# Fitting a nanobody to a charged site on a DUF1579 protein

How do you bind a surface where acidic, basic and aromatic side chains sit close together? Charged groups must shed water to meet a partner, and a side chain that suits one neighbour may repel the next. That is the problem this site on a bacterial DUF1579 domain-containing protein poses for a 123-residue nanobody. All structures and outcomes here are predictions from a structural model, plausible but unverified by experiment.

Target sequence: MHDFDFLEGGWTAHQRRLKVRGAASAEWDEFSSQLCSTQYLDGVTNVDEVVFPTKGWAGLTVRAFDIEKRQWSVYWISSRSGKMFPPVVGGFTGDRGEFYGEDEDDGRHVKVRYTWTKLGPDRARWEQAFSYDDRTWEINWTAEFSRAAPTSCVLGRPQLR

Starting nanobody: EVQLVESGGGLVQPGGSLRLSCAASGFLVSKVSMSWVRQAPGKGLEWIGRINAGGKPKYNPSLESLVTISRDNSKNTLYLQMNSLRAEDTATYYCARTVYYREDGYYEEFDYWGQGTTVTVSS

Numbering is sequential along each chain and follows no antibody scheme. Every swap is in the binder, and each variant is compared with the baseline, the best design so far.

## CDR2 and the flanks of CDR3

Q: Is N52L, in CDR2, predicted to be a gain-of-affinity swap?

A: Yes, predicted affinity improves. Binder Asn52 only grazes target Asp106, whereas leucine rests against both Asp106 and Gly107. Next door, binder Ala53 gains backbone hydrogen bonds to that aspartate, suggesting that CDR2 sits more snugly on this target loop. N52L enters the baseline.

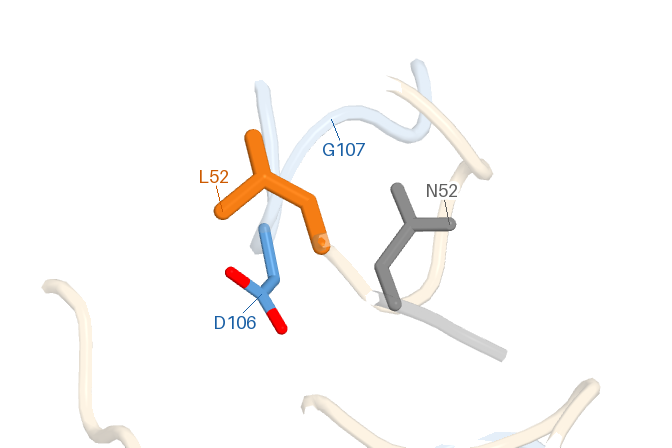
N52L beside target Asp106 and Gly107, with the old side chain gray, the new one orange and target residues blue. Only one of the repeated predictions is pictured each time, with dashes for its possible hydrogen bonds; the text follows the consensus of the predictions, so the two can differ.

Q: L52K+R97N+Y107N would impair recognition of the target. True?

A: True, predicted recognition is severely impaired. The swaps replace side chains that meet the target's Asp106 loop, Glu27 and Arg80, respectively. The variant cannot be placed reliably, so its new contacts are unknown and no single swap can be blamed.

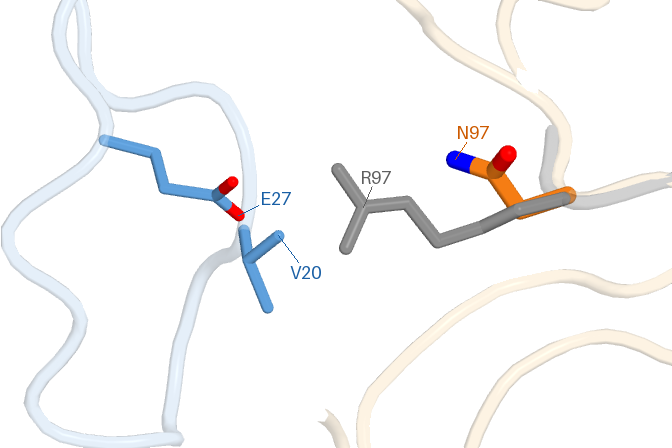
R97N near target Val20 and Glu27, with the variant laid onto the earlier design's pose.

## CDR3 and its neighbouring loops

Q: Would R102G tighten or loosen the modelled grip on the target?

A: Loosen it greatly, in the model. Binder Arg102 lies against target Phe85 and Phe130 and forms a salt bridge with target Asp103. Glycine gives up all of this and merely brushes target Glu104 and Asp105. Arginine probably suits this spot because it offers both a long surface for the rings and a charge for the acid.

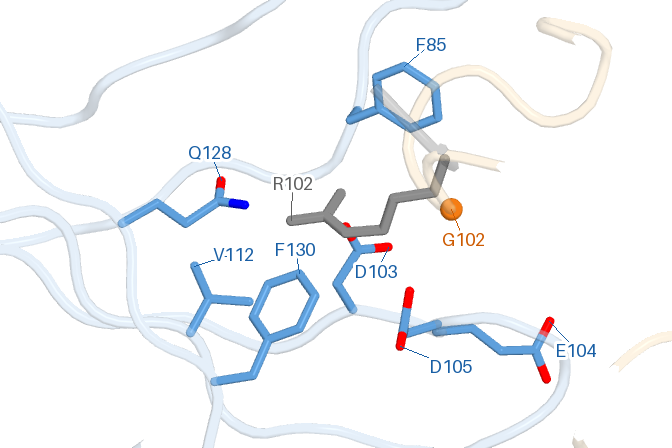
R102G among target residues including Phe85, Asp103 and Phe130.

Q: Is predicted binding preserved, improved or reduced following A53K+G54N+Y101L?

A: Predicted binding is sharply reduced. The backbone of binder Ala53 and Gly54 normally hydrogen-bonds to target Asp106. Here those bonds vanish, binder Lys53 brings a positive charge near target Arg108, and the pose shifts. Binder Leu101 trades tyrosine's packing against target Arg17 and Arg21 for a backbone bond to the latter. Any of these changes could contribute.

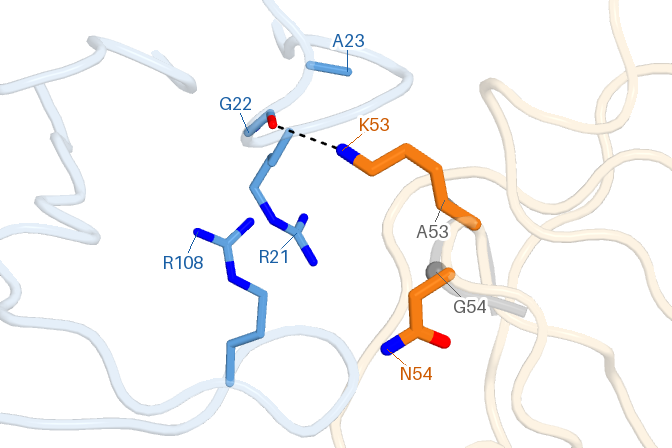
A53K+G54N near target Arg21, Gly22, Ala23 and Arg108, with the old binder laid onto the new pose.

Q: Does Y107D bring a predicted gain in affinity?

A: No, predicted affinity falls steeply. Binder Tyr107 leans on target Arg80, and aspartate keeps that contact while adding a salt bridge and a backbone hydrogen bond. Elsewhere, however, binder Ser33 and Ala53 lose hydrogen bonds to target Asp106. The local contacts do not explain the result, though the distant losses might.

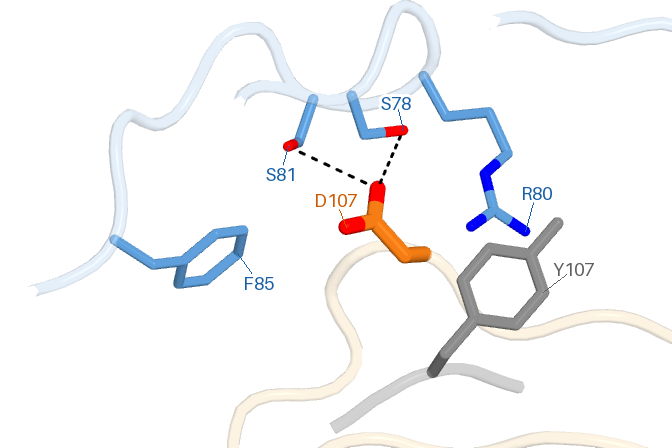
Y107D near target Ser78, Arg80, Ser81 and Phe85, with the old binder laid onto the new pose.

Q: R97E is expected to impair recognition. True?

A: True, and the predicted loss is large. Binder Arg97 forms a salt bridge with target Glu27; with glutamate in its place, no dependable pose emerges. Reversing the charge probably turns attraction into repulsion. The earlier variant containing R97N also lacked this positive charge.

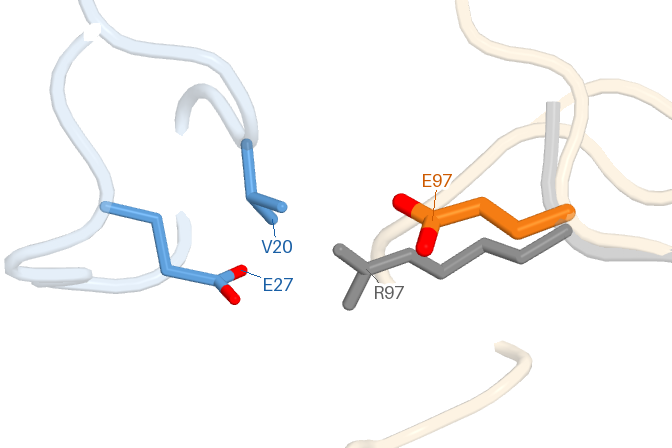
R97E near target Val20 and Glu27, with the variant laid onto the earlier design's pose.

Q: Would S33N+Y101F+Y106W tighten or loosen the computed grip?

A: The computed grip loosens drastically. In the baseline, binder Ser33 hydrogen-bonds to target Asp106, binder Tyr101 lies against target Arg17 and Arg21, and binder Tyr106 just reaches target Lys83. Each swap looks conservative, yet together they leave the binder's placement uncertain, and their effects cannot be separated.

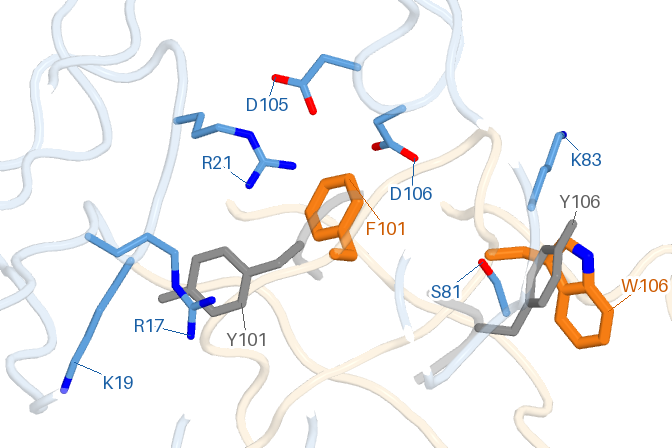
Y101F+Y106W with target residues including Arg17, Arg21 and Lys83.

Q: Following L52E+Y101P+E103D, is modelled binding preserved, improved or reduced?

A: Modelled binding is greatly reduced. Binder Glu52 still touches target Asp106, but now sets acid beside acid. Binder Pro101 meets that same aspartate instead of target Arg17 and Arg21. Binder Asp103 keeps none of glutamate's contacts with target Arg21, Trp76, Gln128 and Trp141. The pose shifts, perhaps through both repulsion and proline's constraint on the backbone.

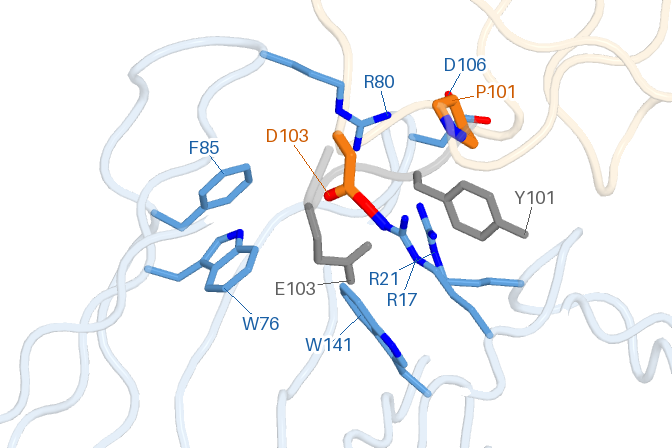
Y101P+E103D with target residues including Arg17, Arg21, Trp76, Asp106 and Trp141.

Q: Is G54L a gain-of-affinity swap in the model?

A: No, it reduces predicted affinity. Leucine reaches target Arg108, but the backbone hydrogen bonds from binder positions 53 and 54 to target Asp106 disappear. Glycine may permit a turn that larger residues disturb, and the added packing apparently does not compensate.

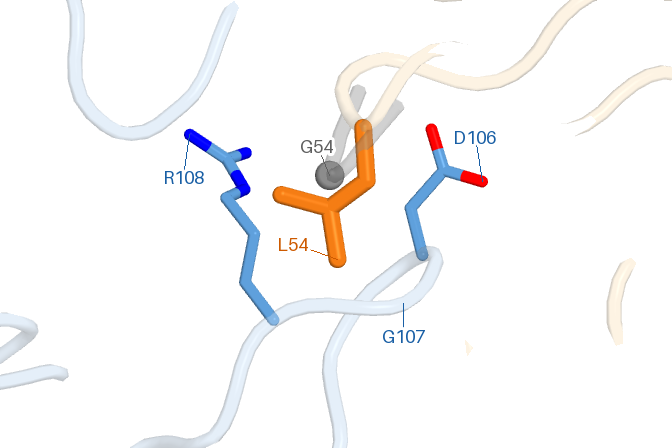
G54L beside target Asp106, Gly107 and Arg108.

Q: G54L+R102M+D104M would impair modelled recognition. True?

A: True, modelled recognition suffers badly. Binder Asp104 normally forms salt bridges with target Arg17 and Arg80, while binder Arg102 pairs with target Asp103. Methionine can replace neither charge, and no trustworthy pose results. The loss exceeds that from G54L alone, which implicates one or both methionines.

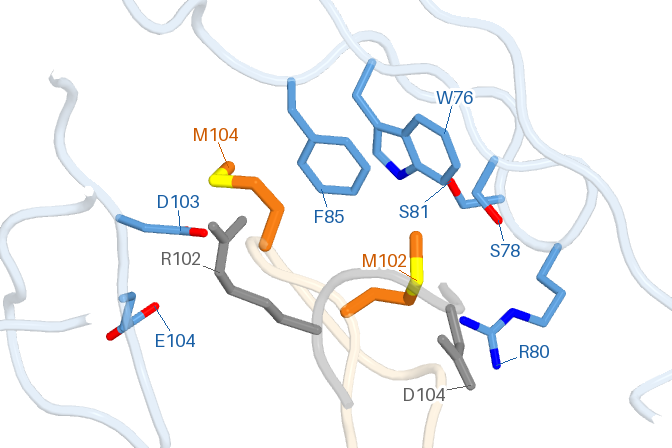
R102M+D104M with target residues including Ser78, Arg80, Phe85 and Asp103.

Q: Would V99L+R102N+D104T tighten or loosen the predicted hold?

A: Loosen it, by a wide predicted margin. Binder Leu99 meets target Lys19 more fully than valine does, and binder Asn102 still reaches target Asp103 and Phe130, though without a salt bridge. Binder Thr104 loses the bridges to target Arg17 and Arg80, and the pose moves. Neutral polar groups seem poor substitutes for these charges, although no swap is isolated.

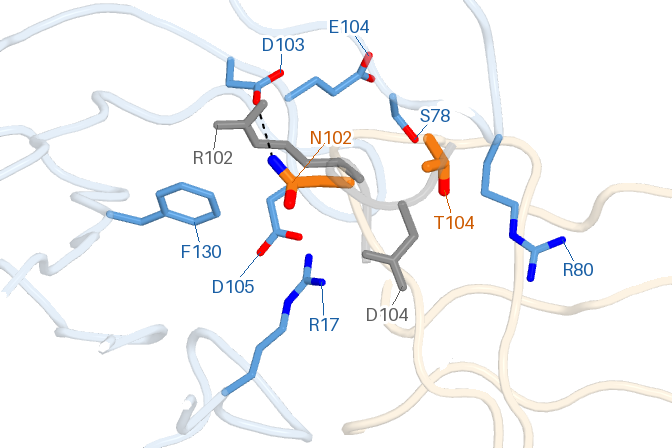
R102N+D104T with target residues including Arg17, Arg80, Asp103 and Phe130.

## Charged side chains of CDR2 and CDR3

Q: Is computed binding preserved, improved or reduced following E103G?

A: Computed binding is preserved. Binder Glu103 forms a salt bridge with target Arg21, hydrogen-bonds to target Gln128 and touches target Trp141. Glycine retains only the backbone hydrogen bond to target Trp76. The side chain thus appears to add little overall, perhaps because removing its water costs about what its contacts repay. The baseline keeps glutamate.

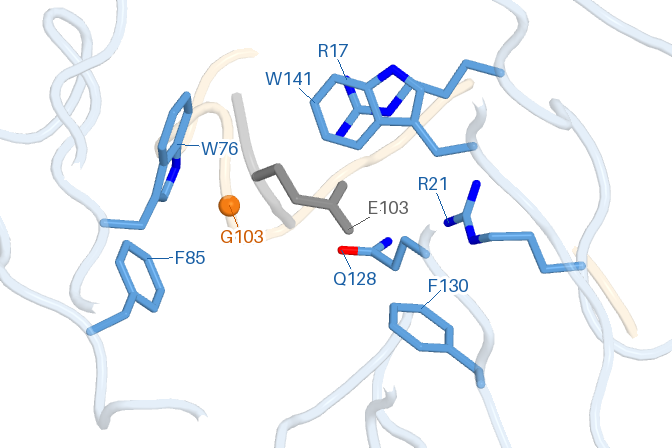
E103G among target residues including Arg21, Trp76, Gln128 and Trp141.

Q: Is R50K expected to raise affinity?

A: No, predicted affinity is about the same. Binder Arg50 has a salt bridge to target Asp106, while lysine finds no lasting partner. That bridge seems dispensable, possibly because other binder groups already surround the aspartate. The swap is not carried forward.

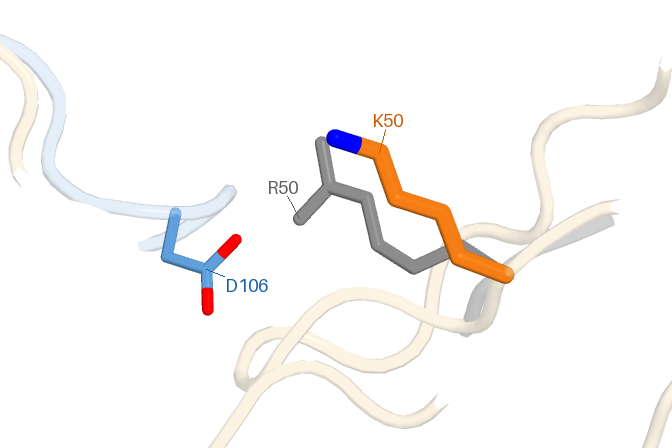
R50K near target Asp106.

Q: D104E would impair recognition of the target. True?

A: Not true; recognition is predicted to improve. Like aspartate, binder Glu104 bridges target Arg17 and Arg80, rests against target Trp57 and makes a backbone hydrogen bond with target Ser78. It also gains a hydrogen bond to that tryptophan. The extra methylene probably lets the same charge reach a better position. D104E joins N52L in the baseline.

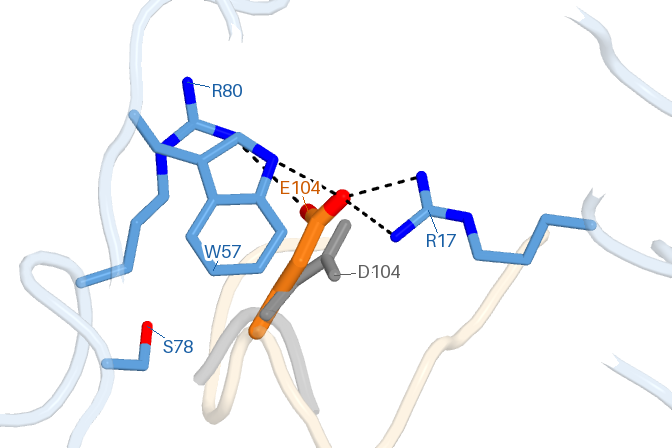
D104E with target Arg17, Trp57, Ser78 and Arg80.

## The CDR1 and CDR2 side

Q: Would the reversal L52N tighten or loosen the modelled grip?

A: Loosen it, according to the model. Leucine's packing against target Asp106 dwindles to a glancing touch, and binder Tyr100 loses a backbone hydrogen bond to target Arg21. Close contact with the target's Asp106 loop again seems useful, and leucine stays in the baseline.

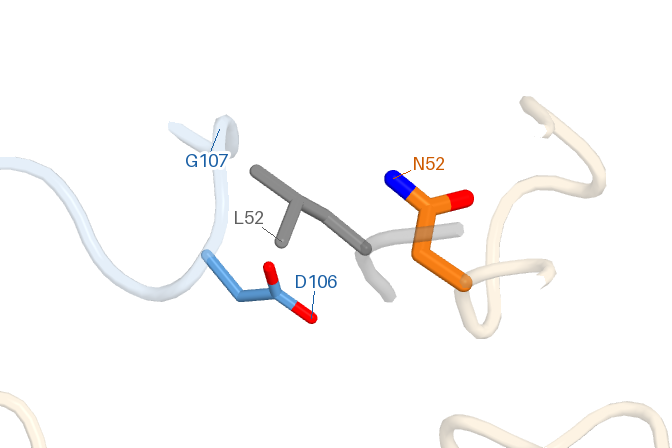
L52N beside target Asp106 and Gly107.

Q: Is predicted binding preserved, improved or reduced following K31W?

A: Preserved, the model suggests. Binder Lys31 touches target Gly22 and Ala23 but sits near the like-charged target Arg108. Tryptophan removes that charge and lies against target Val20 and Ala23. The contacts do not explain why this brings no benefit. The baseline is unchanged.

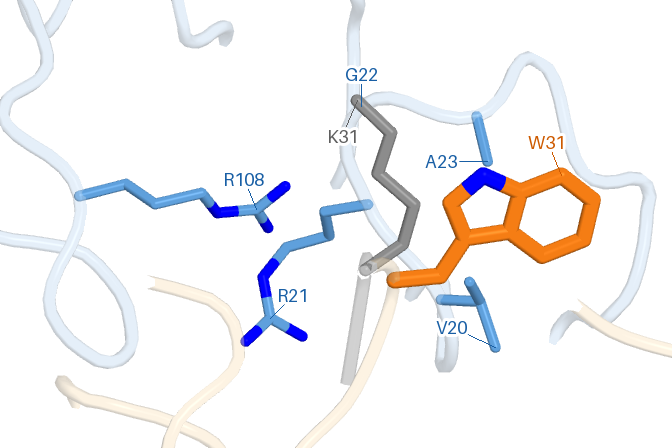
K31W with target Val20, Arg21, Gly22, Ala23 and Arg108.

Q: Is K31A+L52N+V99I a gain-of-affinity combination?

A: Yes, predicted affinity improves. Binder Ala31 touches the target only lightly and removes the positive charge near target Arg108. In CDR3, binder Ile99 settles against target Lys19, where valine had no steady contact. Binder Asn52 now packs against target Asp106, as leucine did. Since L52N alone is unfavorable, the benefit probably comes from one or both other swaps, or from the combination. All three enter the baseline.

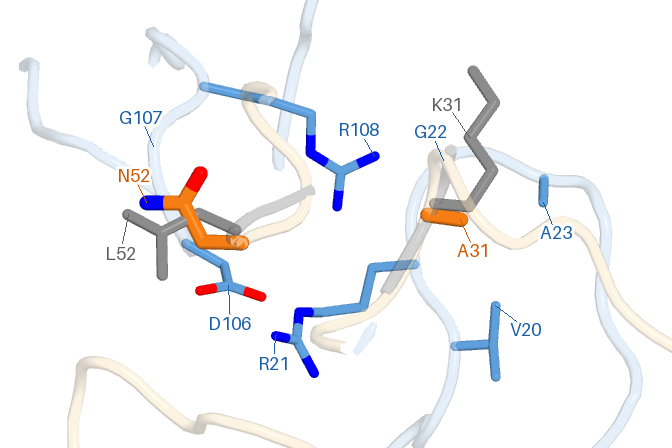
K31A+L52N with target residues including Ala23, Asp106 and Arg108.

Q: L28I would impair computed recognition. True?

A: Not true; computed recognition stays about level. Binder Leu28 and its isomer isoleucine both rest against target Ala23, so this small nonpolar contact seems indifferent to where the side chain branches. The baseline keeps leucine.

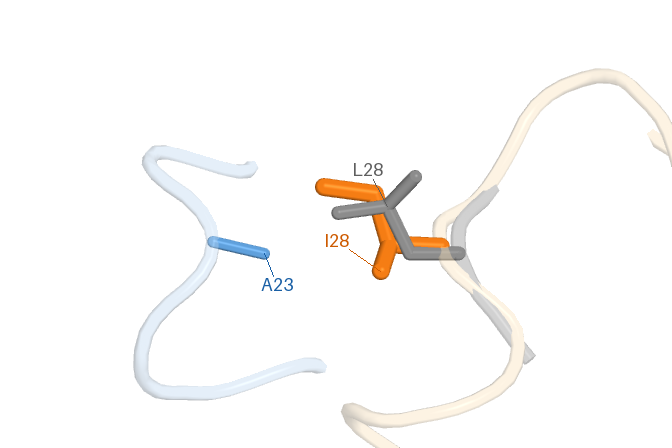
L28I beside target Ala23.

## The whole interface

The best design overall carries K31A+V99I+D104E, with position 52 back at its original asparagine. It is predicted to bind far better than the starting nanobody, and its interface is modelled with confidence.

Final nanobody: EVQLVESGGGLVQPGGSLRLSCAASGFLVSAVSMSWVRQAPGKGLEWIGRINAGGKPKYNPSLESLVTISRDNSKNTLYLQMNSLRAEDTATYYCARTIYYREEGYYEEFDYWGQGTTVTVSS

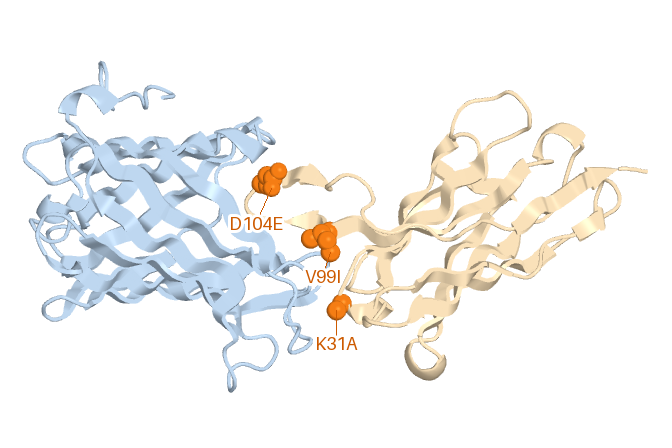
The final complex, with the target pale blue, the binder pale orange and the side chains that differ from the start as orange spheres.

## What this target wants from a binder

The predictions favor well-placed charges in CDR3. Binder Arg97 pairs with target Glu27, and binder Arg102 pairs with target Asp103 while lying against target Phe85 and Phe130. Binder position 104 suits an acid that reaches target Arg17 and Arg80, with glutamate preferred to aspartate. Other salt bridges seem to matter less: binder Glu103 tolerates glycine, and binder Arg50 tolerates lysine.

They also favor a close fit around target Asp106, supplied by binder Ser33, Tyr100 and the backbone of the small residues Ala53 and Gly54. Binder position 52 does best when it packs against that aspartate, as leucine does and asparagine can in the right company. Alanine at binder position 31 and isoleucine at 99 are favored together with that asparagine, while position 28 accepts either leucine or isoleucine.

The predictions argue against removing or reversing the charges at binder positions 97, 102 and 104, adding bulk at 54, or exchanging Tyr107 for aspartate. Above all, be wary of a new contact that comes at the expense of the hydrogen bonds around target Asp106.